# Shaping a minibinder against thioredoxin

A leucine closes the chain of thioredoxin from Methanomicrobiales, placing a greasy side chain beside two helices rich in acidic residues. A 72-residue minibinder meets this surface with its first and third helices.

Target sequence: MAVKVLSFYQDGCMGCLEQESINKEIEADLEIEIEAIDAKEHQEYISRYGLKVTPTTIILCDDQVVEKVEGILLQEEFLELLTKYL

Starting binder: NKEEEKRLRLLARIPLRLLRKEKKKVEGPKEFLAWLKRKAKTSKIAKNILKHVEAMPRSTFKALVAAIIANQ

All structures here are modelled, and all outcomes are predictions drawn from them, not measurements. Each candidate is compared with the parent sequence, the best binder so far.

## Helix 1 and the target's chain ends

What happens with the binder changes L11->A/R13->N?

Result: The ranking is about the same, and the parent sequence stays. Binder A11 still touches the target's terminal leucine, L86. Binder N13 gives up arginine's salt bridge to target E31 and hydrogen bonds to the A28 and D29 backbone, bonding to the L30 backbone instead. Binder E3 and R7 gain contacts at the target's chain ends, so gains may offset losses.

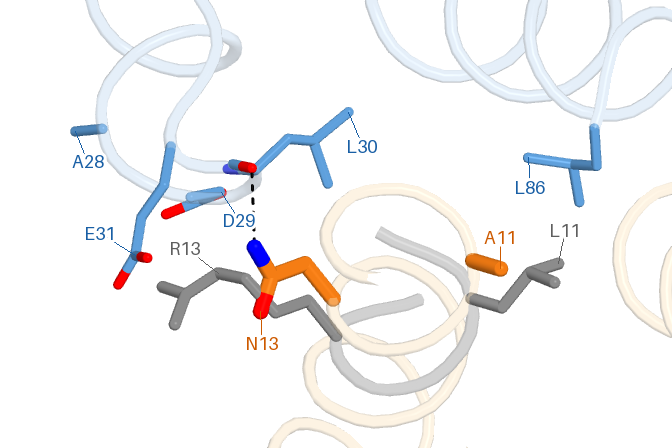
L11->A/R13->N near target D29, L30, E31 and L86, with old side chains gray, new ones orange and target residues blue. Dashes in these pictures mark polar contacts in a single prediction; only those that persist from model to model count as bonds in the text.

How does the binder respond to E3->F/R7->M?

Result: It ranks far lower. Binder E3 and R7 only graze target M1 and L86, respectively, yet with hydrophobic replacements the model cannot place the binder reliably. Such faint contacts do not explain the drop.

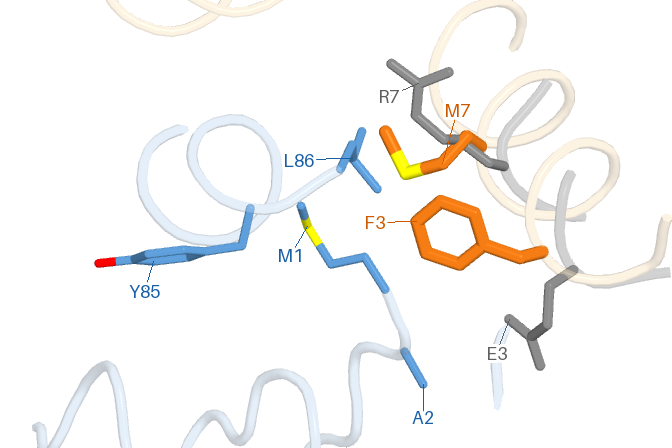
E3->F/R7->M laid onto the parent's pose, near target M1, A2, Y85 and L86.

## Across the two contact helices

What about K44->L/N48->L in helix 3?

Result: Binding is far less likely, by the model, and no dependable arrangement emerges. In the parent sequence, K44 rests against target E80, while N48 hydrogen-bonds to target T83 and the E80 backbone. Leucine's side chain cannot make those bonds, a plausible cost, though neither change is tested alone.

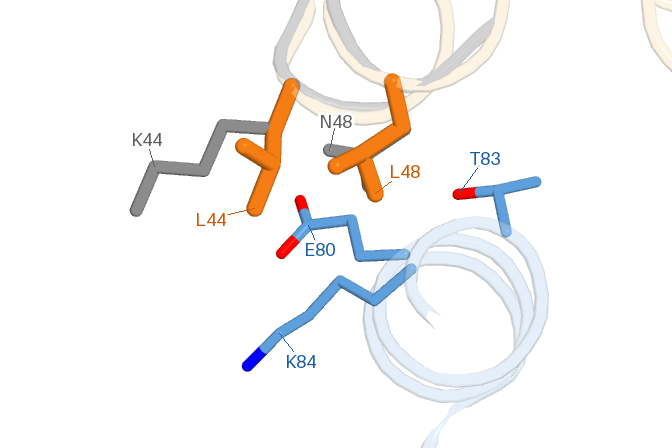
K44->L/N48->L laid onto the parent's pose, near target E80, T83 and K84.

Where does R13->N/I69->V land?

Result: It ranks higher and becomes the parent sequence. Binder N13 again trades arginine's reach across target A28 to E31 for packing and a backbone hydrogen bond at L30. Binder position 69, in helix 4, has no lasting target contact before or after. The compact amide may suit this spot, but its earlier pairing was neutral, so the credit is uncertain.

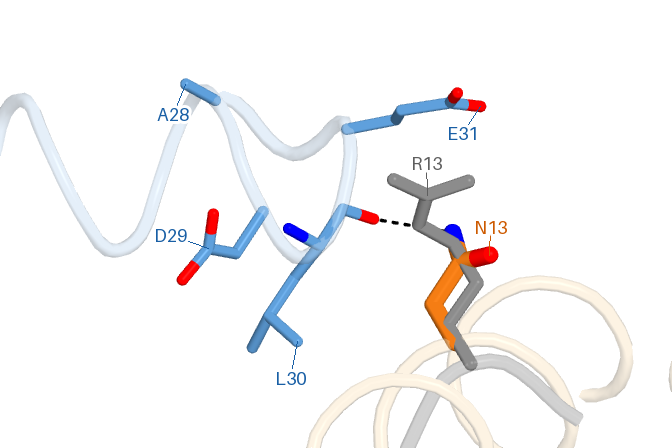
R13->N beside target A28, D29, L30 and E31.

What if one side chain grows and another shrinks, as in L10->F/I45->A?

Result: Predicted affinity is far lower. Binder F10 keeps leucine's contacts with target L30, I32 and L86 and adds M1 and L82, while binder A45 keeps target L79 but loses E80. Binder H52 also loses its hydrogen bond to the target's L86 backbone. The ring may wedge the surfaces out of register even as it touches more residues.

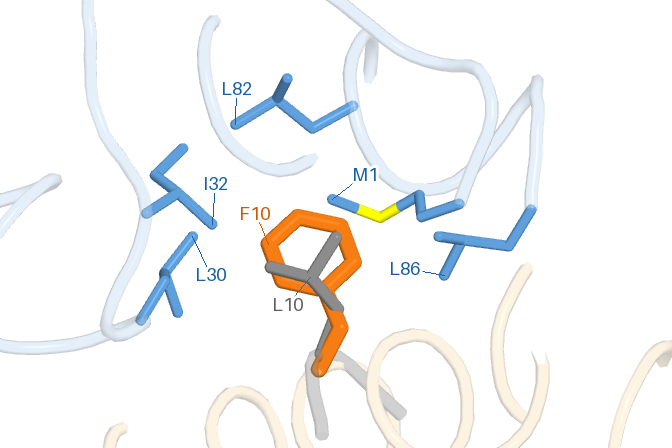
L10->F among target M1, L30, I32, L82 and L86.

How does K23->G/I45->T fare?

Result: The pair is predicted to stabilize the complex and is carried forward. Binder T45 still leans on target L79 and replaces packing against E80 with a hydrogen bond to its backbone. Threonine's methyl and hydroxyl seem suited to this mixed surface. Binder K21 also gains a salt bridge to target E25. Binder position 23 stays off the interface, though glycine could contribute by loosening its loop.

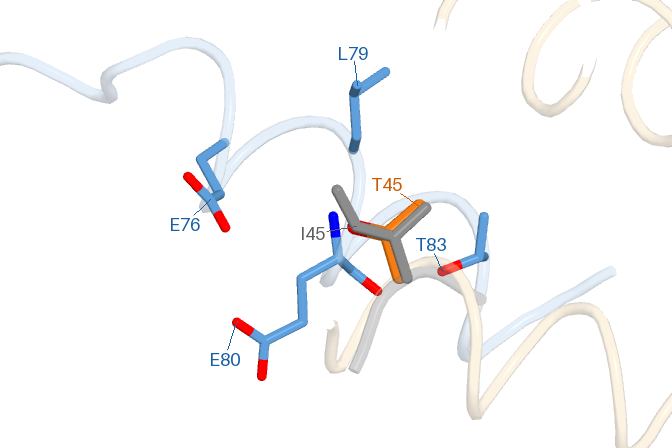
I45->T beside target E76, L79, E80 and T83.

What follows from L10->R/L11->F?

Result: This candidate ranks far lower, with no trustworthy placement on the target. Binder L10 normally nestles among target L30, I32 and L86, and binder L11 touches that same terminal leucine. Burying a charge there is probably costly, although the ring may share responsibility.

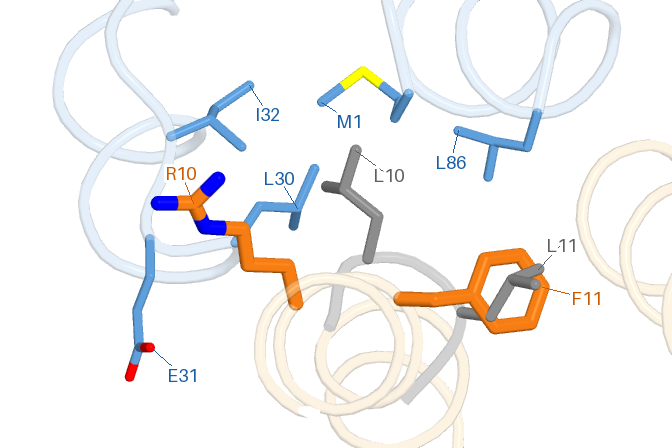
L10->R/L11->F laid onto the parent's pose, near target L30, I32 and L86.

What does R17->V do by itself?

Result: Predicted affinity is higher, and V17 joins the parent sequence. Arginine forms a salt bridge with target D29, hydrogen-bonds to Q75 and touches L79; valine simply rests against D29. Binder K21 leaves target E25 and takes over the bond to Q75. Perhaps a short side chain spares the cost of pinning down a long, flexible one while a neighbour supplies the polar contact.

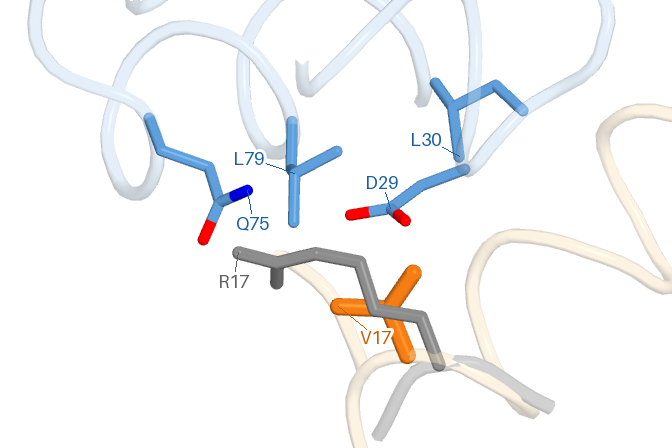
R17->V beside target D29, L30, Q75 and L79.

What is the effect of moving a branch point with I49->L?

Result: The ranking hardly moves, so I49 stays. Both side chains lie against target T83, suggesting that either hydrophobic shape serves.

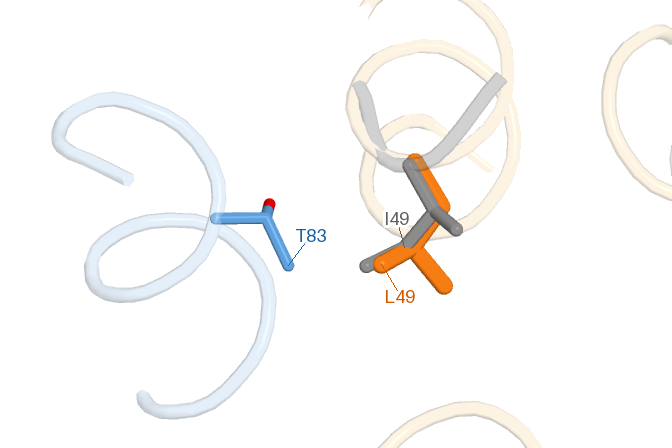
I49->L beside target T83.

## The tip of helix 1 and the wider interface

What comes of removing a charge with E3->N?

Result: Predicted affinity is essentially unchanged, and E3 stays. Binder N3 keeps the contact with target A2 and adds M1, an addition that appears to matter little.

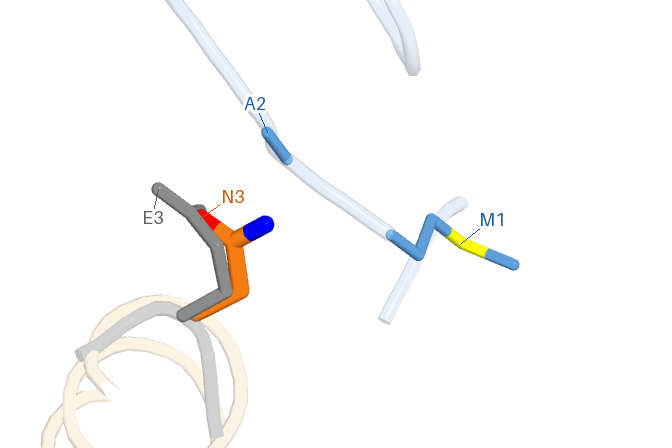
E3->N beside target M1 and A2.

How about R7->M/L10->T?

Result: The pair is predicted to destabilize the complex greatly, and the binder sits differently. Binder M7 loses arginine's contact with target L86, while binder T10 leaves the target's L30, I32 and L86 cluster and merely brushes E76 and L79. Threonine may be too small and polar for the cluster, but either change could drive the shift.

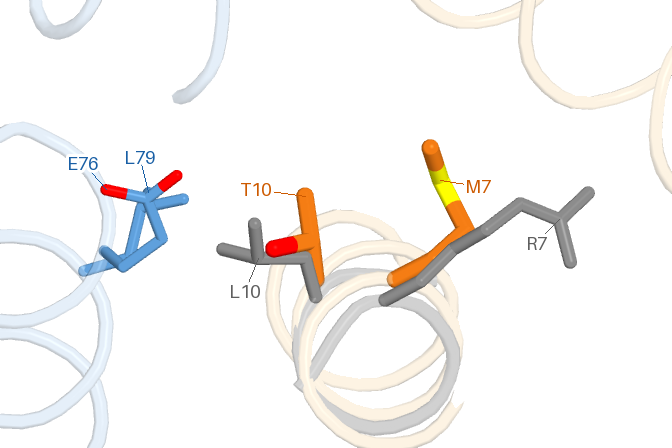
R7->M/L10->T near target E76 and L79, with the old binder laid onto the new pose.

Where does E3->D/T45->L rank?

Result: It ranks lower. Binder position 3 moves from target A2 to a backbone hydrogen bond with M1. Binder L45 touches target L79, E80 and T83 but lacks threonine's hydrogen bond, and binder I14 loses touch with target T83. Extra bulk may be a poor exchange for that bond, though D3 cannot be excluded as a cause.

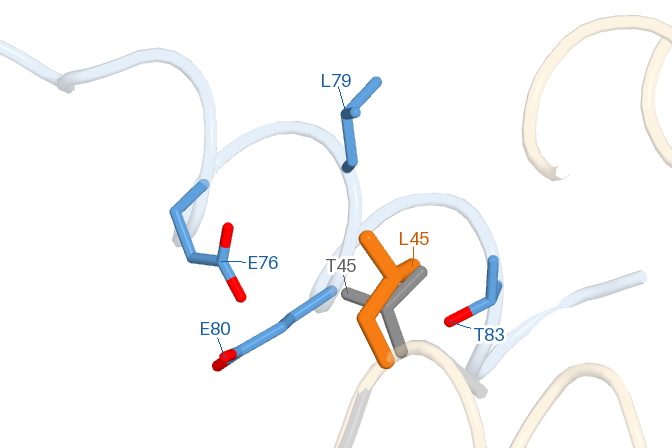
T45->L beside target E76, L79, E80 and T83.

What if a positive charge moves along the helix, through R7->V/V17->K?

Result: By the model, this candidate is less likely to bind. Binder V7 still touches target L86, and binder K17 gains salt bridges to target E25 and D29 and a hydrogen bond to Q75. Meanwhile, binder K21 loses target Q75, and binder I14 and H52 lose contacts with target T83. The new charge pairs apparently do not repay the losses.

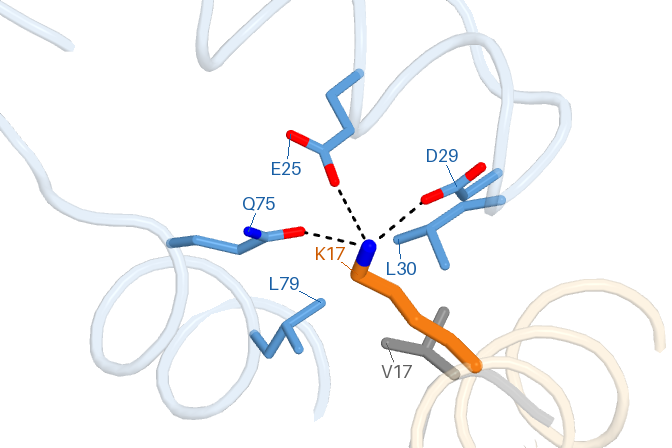
V17->K among target E25, D29, L30, Q75 and L79.

And R7->F alone?

Result: Predicted affinity is far lower. The binder settles in a different orientation, where F7 has no consistent partner in place of target L86. Position 7 therefore matters in its own right, although arginine's modest contact does not show why.

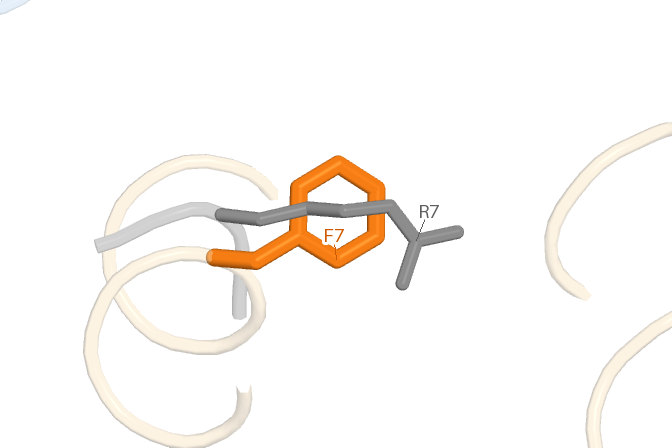
R7->F, with the old binder laid onto the new pose and no target residue near enough to draw.

What does the model make of E3->K/N48->Q?

Result: The candidate ranks far lower. Binder K3 still touches target A2, and binder Q48 keeps the hydrogen bonds to target E80 and T83 while reaching K84. Binder R20 even gains a salt bridge to target D29. These contacts leave the drop unexplained.

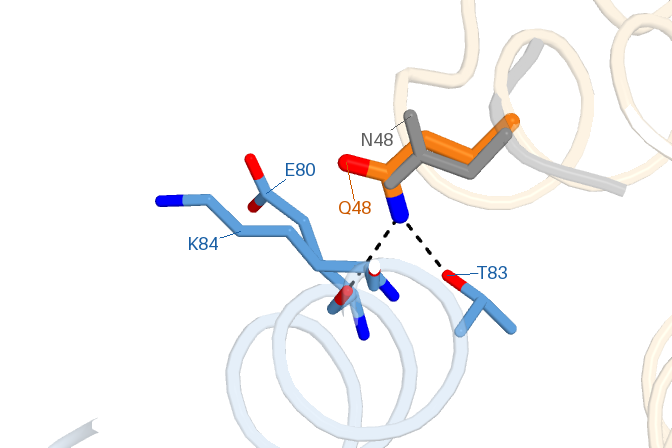
N48->Q beside target E80, T83 and K84.

How does I14->E/V17->A turn out?

Result: Binding is predicted to be far less likely, and no convincing complex forms. In the parent sequence, I14 spans target L30 and T83, and V17 touches target D29. Glutamate probably brings an unwelcome charge to a greasy spot ringed by acids, while alanine may remove useful packing.

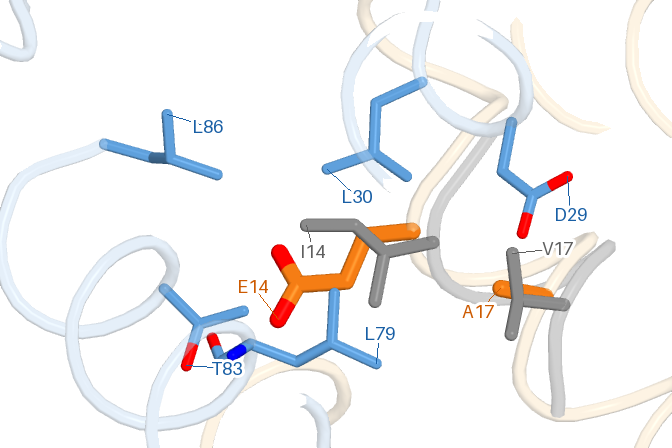
I14->E/V17->A laid onto the parent's pose, near target D29, L30, L79, T83 and L86.

## The interface as a whole

The best design carries R13->N/R17->V/K23->G/I45->T/I69->V. It ranks far higher than the start, and its interface is predicted with confidence.

Final binder: NKEEEKRLRLLANIPLVLLRKEGKKVEGPKEFLAWLKRKAKTSKTAKNILKHVEAMPRSTFKALVAAIVANQ

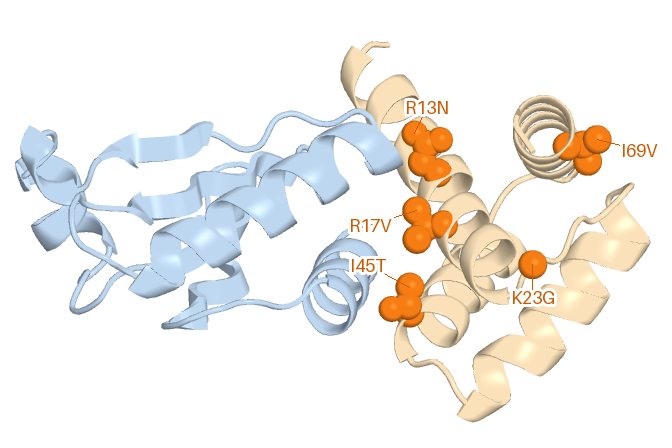
The final complex, with the target pale blue, the binder pale orange and side chains that differ from the start as orange spheres.

The predictions favor an aliphatic centre on helix 1: binder L10 against target L30, I32 and L86, and binder I14 between target L30 and T83. Around it, they favor neutral polar side chains that hydrogen-bond to the target's backbone: binder N13 to L30, T45 and N48 to E80, and H52 to T83 and L86. Single changes support valine over arginine at binder position 17 and arginine over phenylalanine at 7, while position 49 accepts leucine and position 3 asparagine.

The warnings are less certain, since they come from paired changes. In the binder, the predictions discourage charge at 10 or 14, a ring or small polar residue at 10, lysine at 17, alanine or leucine at 45, and replacing N48. Acidic as this target is, they appear to favor close fit and backbone hydrogen bonds over extra salt bridges.